Client: I have two sequences in front of me.
The target, the Hpt domain-containing protein from Tropicimonas isoalkanivorans: MTVSAILSLKYSDSIGLDADVLEALYDQLGPFSADTIVSGAVEELAVRLSDIAPLYRAGRMTDLARLAQSMVAISTQIGLRTLARVAEDVCHCATAEDGTALAATLCRLERIGDRSLTAIWDLQDITV
The starting binder, a 78-residue minibinder: SDEEDEELVESAKEAFKRLVDSIDFENFSRAEKEEQLESIANEVIDGLKLEFPDNGSISKRALYDAIESVEDAKLELI

In silico complex, binder last:
Amino acid sequence: MTVSAILSLKYSDSIGLDADVLEALYDQLGPFSADTIVSGAVEELAVRLSDIAPLYRAGRMTDLARLAQSMVAISTQIGLRTLARVAEDVCHCATAEDGTALAATLCRLERIGDRSLTAIWDLQDITV
Amino acid sequence: SDEEDEELVESAKEAFKRLVDSIDFENFSRAEKEEQLESIANEVIDGLKLEFPDNGSISKRALYDAIESVEDAKLELI
Repeated sequence: MTVSAILSLKYSDSIGLDADVLEALYDQLGPFSADTIVSGAVEELAVRLSDIAPLYRAGRMTDLARLAQSMVAISTQIGLRTLARVAEDVCHCATAEDGTALAATLCRLERIGDRSLTAIWDLQDITV
Repeated sequence: SDEEDEELVESAKEAFKRLVDSIDFENFSRAEKEEQLESIANEVIDGLKLEFPDNGSISKRALYDAIESVEDAKLELI
């Protein structure tokens, strides 16, 4: 992944990519190892996004909060700032008694998650 | 009941306002702010549909009133 490709993603305000985090990964680990970590994080985020609706429908709020907590960590690792913040909001809403805010925030999480993963996948296609 | 229906409408409006208040609009253009408000309204509306599917305990009238209250709250800020 090139610096130019990272900067192109930065102009997409919808995902809030922290280019410094991603650049640090590539500088410290080299492009092959960093690509492996980014790909793994994207896969783990995709799995978690697919699990949101089943957990919500099952009323499993503790599991939903734990899932959101893991998404905060994974998103932060690869510089997906907006996704990390929305996942943090889900954690807070899942422990509150505000079902309408939780439902709205879950919809935001799905939307921002889809956008973030699409942007990273597109970036990886450019560097292959 | 009517009391439950009114509670849903107020809850939907309050969720919209809370989500708007969580956003720092300091560096947004007018067009970006309007786009974000539309997005937030749609998120609250989609959340209501997730919370109250077609065969739930809430009447269709209450759901439509709650949706309308979110749209009205959005328009007050645009």
Where does the binder sit?

Consultant: Mostly on helical surface of the target. One part of the site is small and fairly greasy: A101, A103, A104 and L106, with T100, T105 and Y56 nearby. Around it lie charged residues: acidic D89 and D98, and basic R81, R85, R108, R111 and R115. The binder uses two helices. In the starting model, S11, A15 and R18 on helix 1 face T100 and D98, while E43, V44, D46, L50 and E51 on helix 2 reach R108, R111, A104, C107, Y56 and T100. Every structure here is modelled, and every effect on binding comes from a structure prediction model's scoring of the interface; nothing is measured, so real binding remains unknown.

Client: Take E to Y at position 51, on helix 2. Categorise it: affinity-enhancing, affinity-reducing or affinity-neutral?

Consultant: Affinity-enhancing, by a large predicted margin, so Y51 is carried forward. E51 had a hydrogen bond to the target's T100. Y51 instead packs on Y56, A103 and L106 and hydrogen-bonds to E110. The pose shifts, and R18 loses its salt bridge with D98. The likely reason for the gain is that an aromatic ring covers greasy surface that a charged side chain cannot.

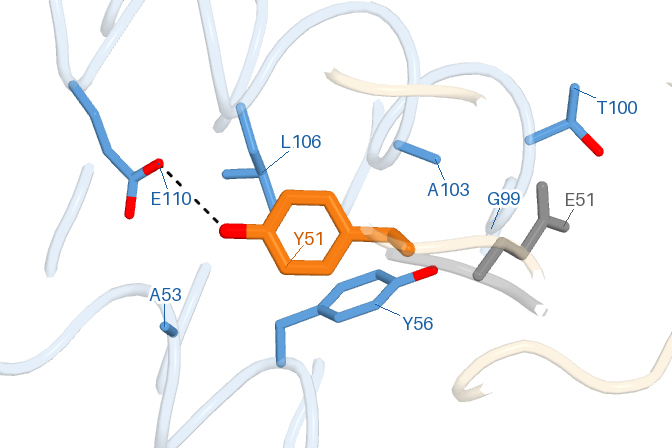
E to Y at position 51, with the old side chain in gray, the new one in orange and target residues including Y56, A103, L106 and E110 in blue. Dashes in these pictures mark polar contacts in a single prediction; the text counts only contacts that most of the models share.

Client: Next, a design with A to M at position 15, on helix 1, and I to H at position 58, in a loop. Is it a gain-of-affinity design?

Consultant: No, predicted affinity falls sharply, and the incumbent stays. A15 packed on the target's A101; M15 packs on A104 and T105 instead. Position 58 has no steady target contact before or after. These contacts don't explain so large a drop, and the two swaps can't be separated.

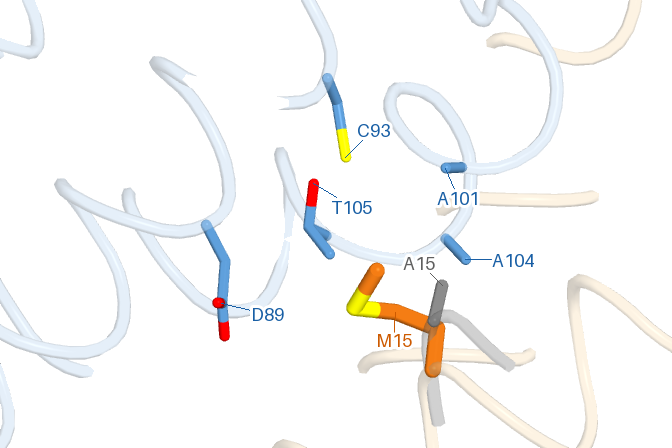
A to M at position 15, near the target's A101, A104 and T105.

Client: I would like to ask, if you don't mind, whether L to F at position 19, F to L at 28 and D to E at 54 are together bad news for binding. The first is on helix 1, the others in loops.

Consultant: Yes, very bad news, by prediction; the incumbent stays. L19 had packed on the target's V86, T105 and R108, F28 had lightly touched D13, and D54 had a salt bridge with R57. For the variant, the model finds no pose it trusts, so there are no new contacts to read and no way to say which swap is at fault.

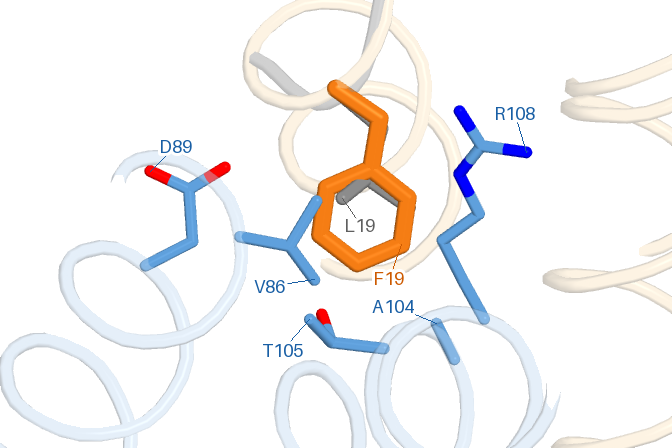
L to F at position 19, laid onto the earlier design's pose, near the target's V86, T105 and R108.

Client: Tag the design with E to D at position 43 and I to K at 45, both on helix 2: better, worse or tie?

Consultant: Better, by prediction, and both swaps are carried forward. E43 packed on the target's R108 and R111, with salt bridges to R108 and R115. D43 keeps the packing and bridges all three arginines. K45, like I45, has no steady target contact. The fuller charge pairing at 43 may explain the gain, though K45 came along with it.

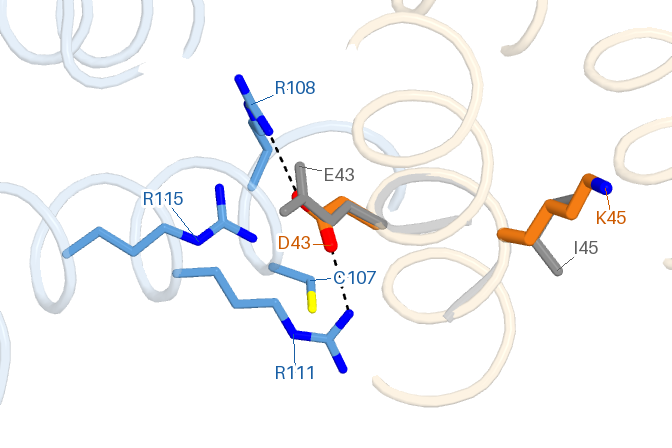
E to D at position 43 and I to K at position 45, near the target's R108, R111 and R115.

Client: Verdict on L to A at position 8, S to K at 11 and I to L at 40? The first two are on helix 1, the third on helix 2.

Consultant: Beneficial, by prediction, and all three are carried forward. A8 still packs on the target's T100, and L40 still packs on R108. S11 had a hydrogen bond to D98; K11 packs on D98 and forms a salt bridge with it. Elsewhere, R18 gains a salt bridge with D89. Opposite charges meeting at D98 probably help, but the three swaps arrived together.

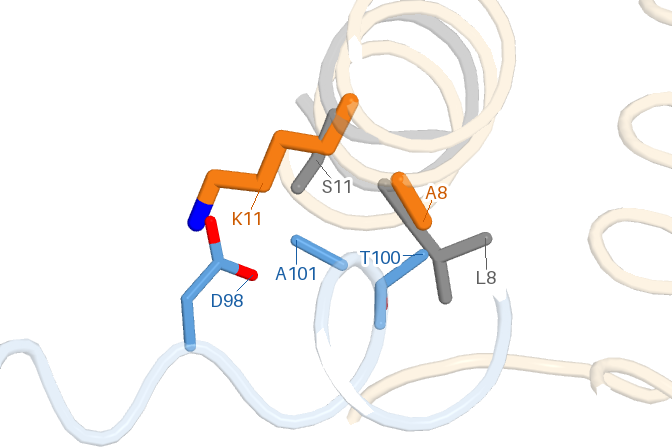
S to K at position 11 and L to A at position 8, near the target's D98 and T100.

Client: Now G to L at position 47, on helix 2, and P to L at 53, in a loop. Classify the effect on binding: increased, decreased or unchanged?

Consultant: Decreased, heavily, by prediction, so the incumbent stays. G47 only grazed the target's A103 and C107, while P53 packed on G99. The variant yields no dependable modelled pose. Leucine is much bulkier than glycine, so crowding at 47 is a possible cause, but P53 changed too.

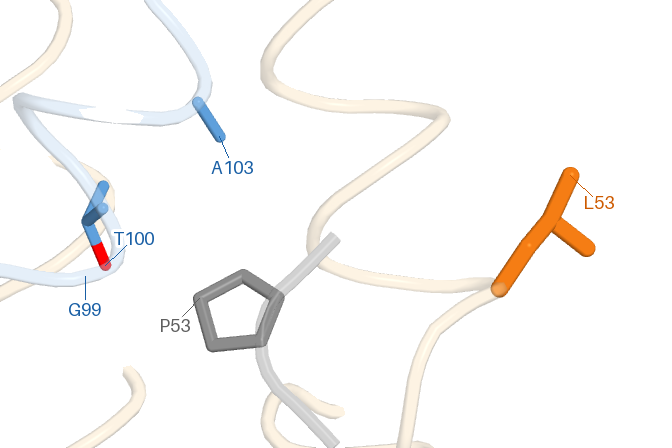
P to L at position 53, laid onto the earlier design's pose, near the target's G99, T100 and A103.

Client: Categorise A to V at position 15 with S to L at 39, on helices 1 and 2: affinity-enhancing, affinity-reducing or affinity-neutral?

Consultant: Affinity-reducing, by prediction; the incumbent stays. V15 packs more firmly on the target's A101 and A104 than A15 did, but A8 loses T100 and L19 loses V86. S39 had a hydrogen bond to R115, and L39 merely brushes R111. Leucine's side chain cannot hydrogen-bond, which may contribute.

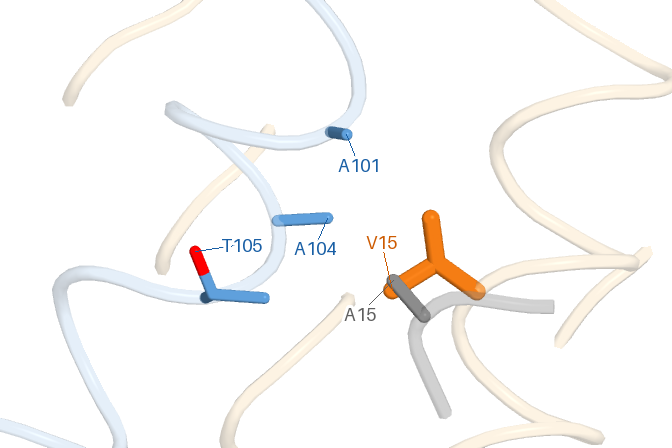
A to V at position 15, near the target's A101, A104 and T105.

Client: Is K to Y at position 11, combined with S to N at 39, a gain-of-affinity design?

Consultant: No, it is predicted to reduce affinity, and the incumbent stays. K11's salt bridge with the target's D98 goes, leaving Y11 packed on T100. N39 packs on R111 but loses the hydrogen bond to R115. The pose shifts, and R18 trades its salt bridge with D89 for one with D98. Tyrosine lacks lysine's positive charge, a plausible part of the loss.

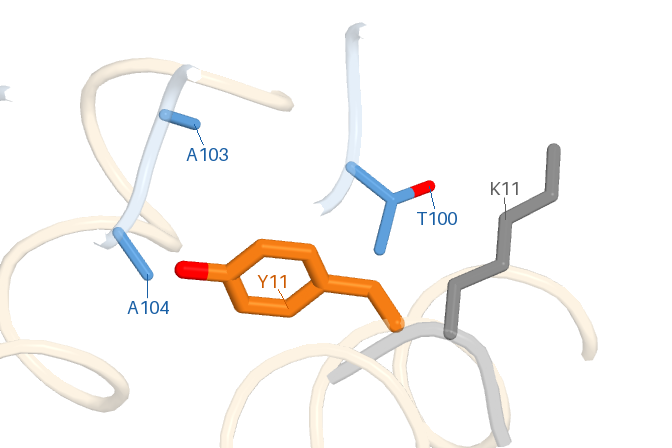
K to Y at position 11, with the old binder laid onto the new pose, near the target's T100, A103 and A104.

Client: Would D to N at position 24, in a loop, be bad news for binding?

Consultant: Neither good nor bad: predicted binding is about the same, and the incumbent stays. D24 had salt bridges with the target's R81 and R85; N24, which is uncharged, only grazes R81. S22's backbone hydrogen bond to R85 goes too. Since this is the only swap, those contacts seem to add little to the predicted binding.

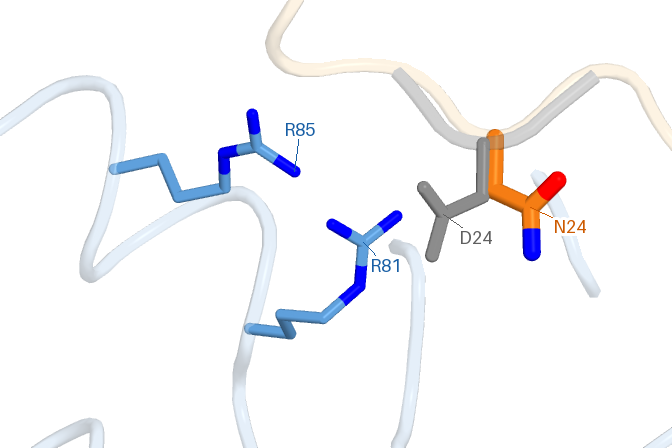
D to N at position 24, near the target's R81 and R85.

Client: Tag this one better, worse or tie: K to S at position 11, L to V at 48 and F to L at 52. That covers helix 1, helix 2 and a loop.

Consultant: Worse, by prediction; the incumbent stays. S11 keeps a hydrogen bond to the target's D98 but not the salt bridge. V48 holds A104 and drops A103, while L52 gains packing on T100 and A103. R18 also loses D89. Losing the charge at 11 and trimming the side chain at 48 could both matter; the model can't apportion blame.

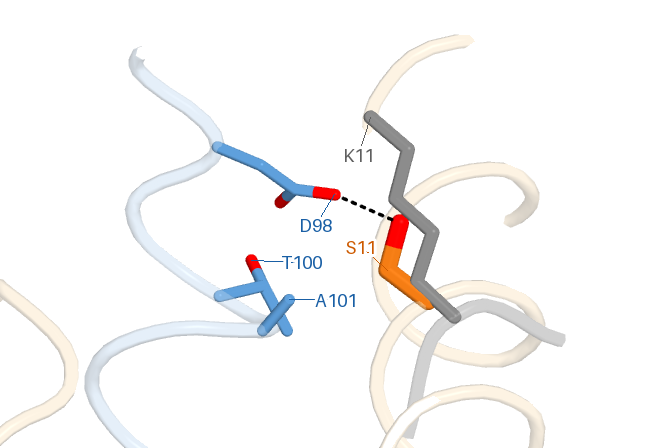
K to S at position 11, near the target's D98, T100 and A101.

Client: Verdict on L to K at position 48, on helix 2?

Consultant: Detrimental, and severely so, by prediction. The incumbent stays. L48 packs on the target's A103 and A104, and with K48 the model no longer commits to a pose. This swap stands alone, so the drop belongs to it. A charged side chain is probably a poor match for two small, nonpolar alanines.

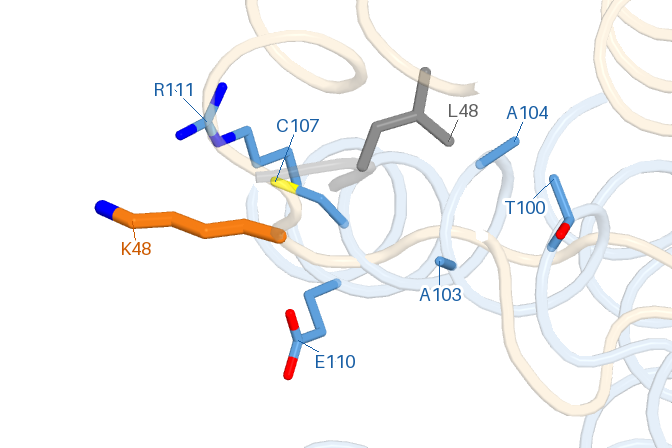
L to K at position 48, laid onto the earlier design's pose, near the target's A103 and A104.

Client: Classify D to E at position 21, on helix 1, with F to M at 28, in a loop: binding increased, decreased or unchanged?

Consultant: Roughly unchanged, by prediction, and the incumbent stays. E21 grazes the target's R85 just as D21 did. F28 packed on D13, and M28 touches it only lightly. The contacts with R85 from S22 and D24 disappear as well. Both swaps are conservative in charge or greasiness, which may be why little changes.

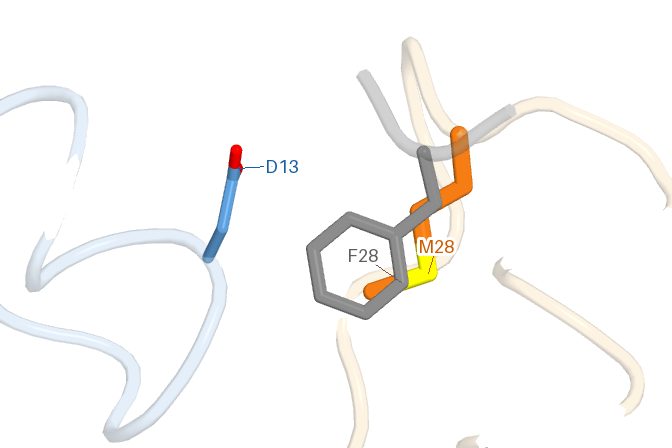
F to M at position 28, near the target's D13.

Client: Categorise A to L at position 8, Q to I at 36 and V to I at 44, the first on helix 1 and the others on helix 2. Affinity-enhancing, affinity-reducing or affinity-neutral?

Consultant: Strongly affinity-reducing, by prediction; the incumbent stays. L8 still packs on the target's T100, and I44 still packs on A104. Q36 loses its light touches on D13, S14 and R108, L19 loses T105, and D24 loses both salt bridges. The direct contacts barely change, so they don't account for the size of the drop.

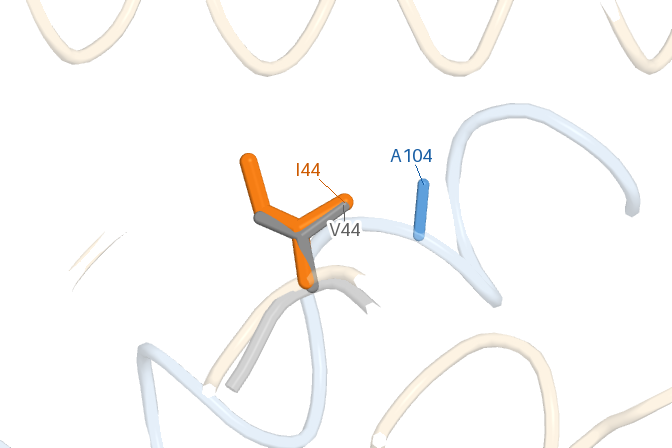
V to I at position 44, near the target's A104.

Client: Is the design with A to E at position 15, I to Y at 23 and F to M at 28 a gain of affinity? Position 15 is on helix 1; the other two are in loops.

Consultant: No, predicted affinity drops sharply, and the incumbent stays. Y23 actually gains packing and a hydrogen bond with the target's R108. E15 packs on A101, A104 and T105, but sits near D89, and M28 loses D13. Repulsion between E15 and D89, both negative, is a likely contributor, though not an isolated one.

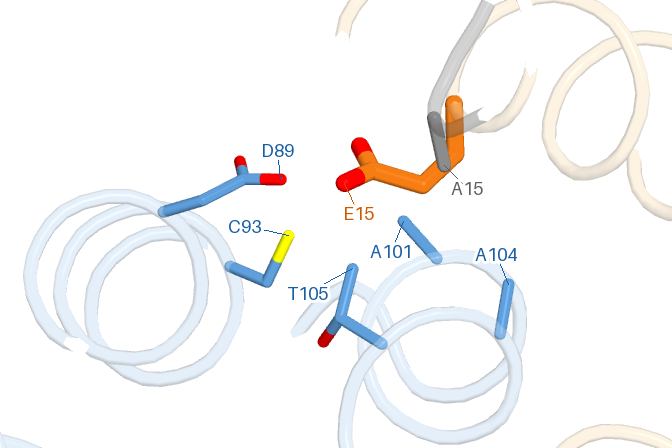
A to E at position 15, near the target's D89, A101, A104 and T105.

Client: And L to K at position 19, on helix 1: good news or bad for binding?

Consultant: Very bad news, by prediction, and the incumbent stays. K19 gains a salt bridge with the target's D89 and a hydrogen bond to T105, and still packs on T105 and R108. It loses V86, and R18 loses its packing on D89. As a lone swap it is clearly responsible. The new polar contacts apparently don't repay the lost greasy one.

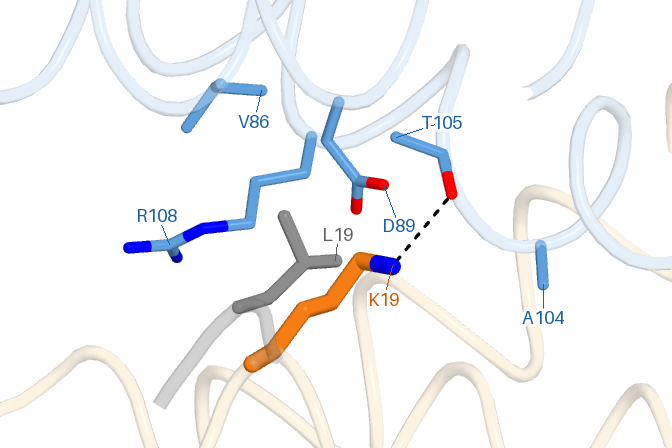
L to K at position 19, near the target's V86, D89, T105 and R108.

Client: Better, worse or tie for L to F at position 48 with Y to Q at 51, both on helix 2?

Consultant: Worse, by prediction; the incumbent stays. F48 leaves the target's A103 and A104 for T100. Q51 also turns to T100, giving up Y51's contacts with Y56, A103, L106 and E110. The pose shifts, and K11 loses D98. Glutamine has no aromatic ring to cover that greasy patch, which probably hurts, but F48 may share the blame.

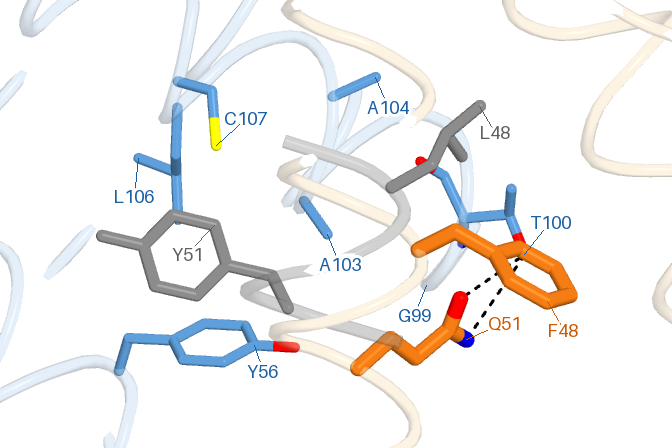
Y to Q at position 51 and L to F at position 48, near the target's Y56, T100, A103, A104 and L106.

Client: Verdict on V to A at position 44 and L to V at 48, again on helix 2?

Consultant: Detrimental, by prediction, and the incumbent stays. A44 barely meets the target's A104, and V48 has no steady contact where L48 had A103 and A104. The pose shifts, costing K11 its salt bridge with D98. Both new side chains are smaller, so they probably fill the site less well.

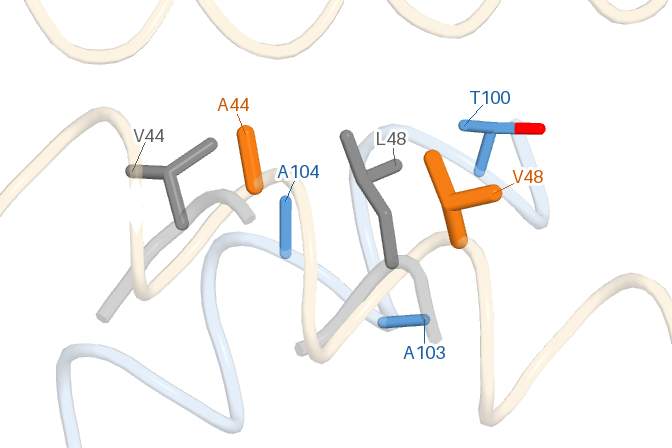
L to V at position 48 and V to A at position 44, near the target's T100, A103 and A104.

Client: Classify R to K at position 18, S to A at 22 and D to Q at 46: increased, decreased or unchanged? Two are on helix 1, the third on helix 2.

Consultant: Decreased, by a wide predicted margin; the incumbent stays. K18 keeps the positive charge but only brushes the target's D89, losing R18's salt bridge. A22 keeps its backbone hydrogen bond to R85 but not the one to T82. Q46 packs on C107 and gives up D46's salt bridge with R111. Removing the negative charge at 46 probably costs something, but the three swaps can't be told apart.

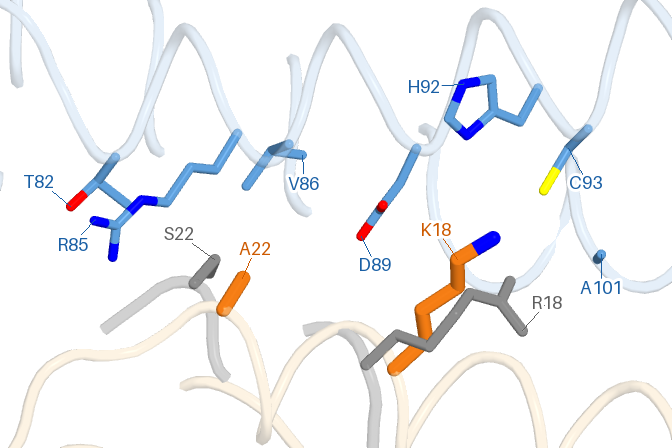
R to K at position 18 and S to A at position 22, near the target's D89, T82 and R85.

Client: So which design stands at the end?

Consultant: The incumbent carrying A8, K11, L40, D43, K45 and Y51, predicted to bind far better than the start, with a confidently modelled interface.
Its sequence: SDEEDEEAVEKAKEAFKRLVDSIDFENFSRAEKEEQLESLANDVKDGLKLYFPDNGSISKRALYDAIESVEDAKLELI

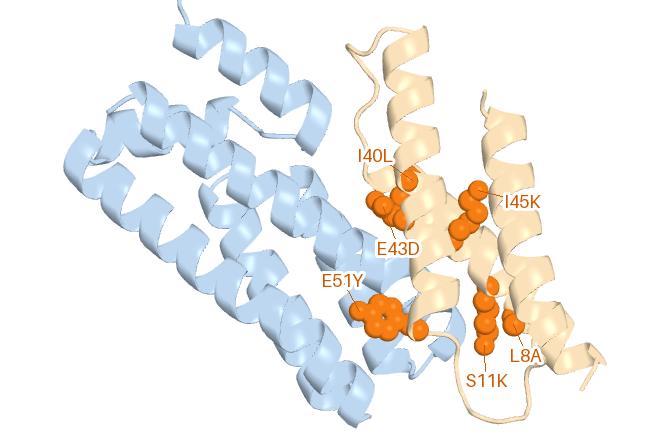
The whole final complex, with the target in pale blue, the binder in pale orange and the side chains that differ from the start as orange spheres.

Client: What does this target want from a binder?

Consultant: The predictions favor a greasy center with matched charges around it. The clearest evidence comes from lone swaps: an aromatic Y at 51 over Y56, A103 and L106, and leucine at 19 and 48, where lysine is badly tolerated. Less certainly, because swaps came together, they favor K at 11 facing D98, R at 18 facing D89, and acids at 43 and 46 facing the arginines R108 and R111. V at 44 and S at 39 also look worth keeping. At 15, small A is the safer choice: M, V and E all appear in weaker designs, though never alone. Avoid placing a negative charge near D89, and be wary of bulk at 47. The loop has more freedom: N at 24 costs almost nothing, so a visible salt bridge is not always one that matters.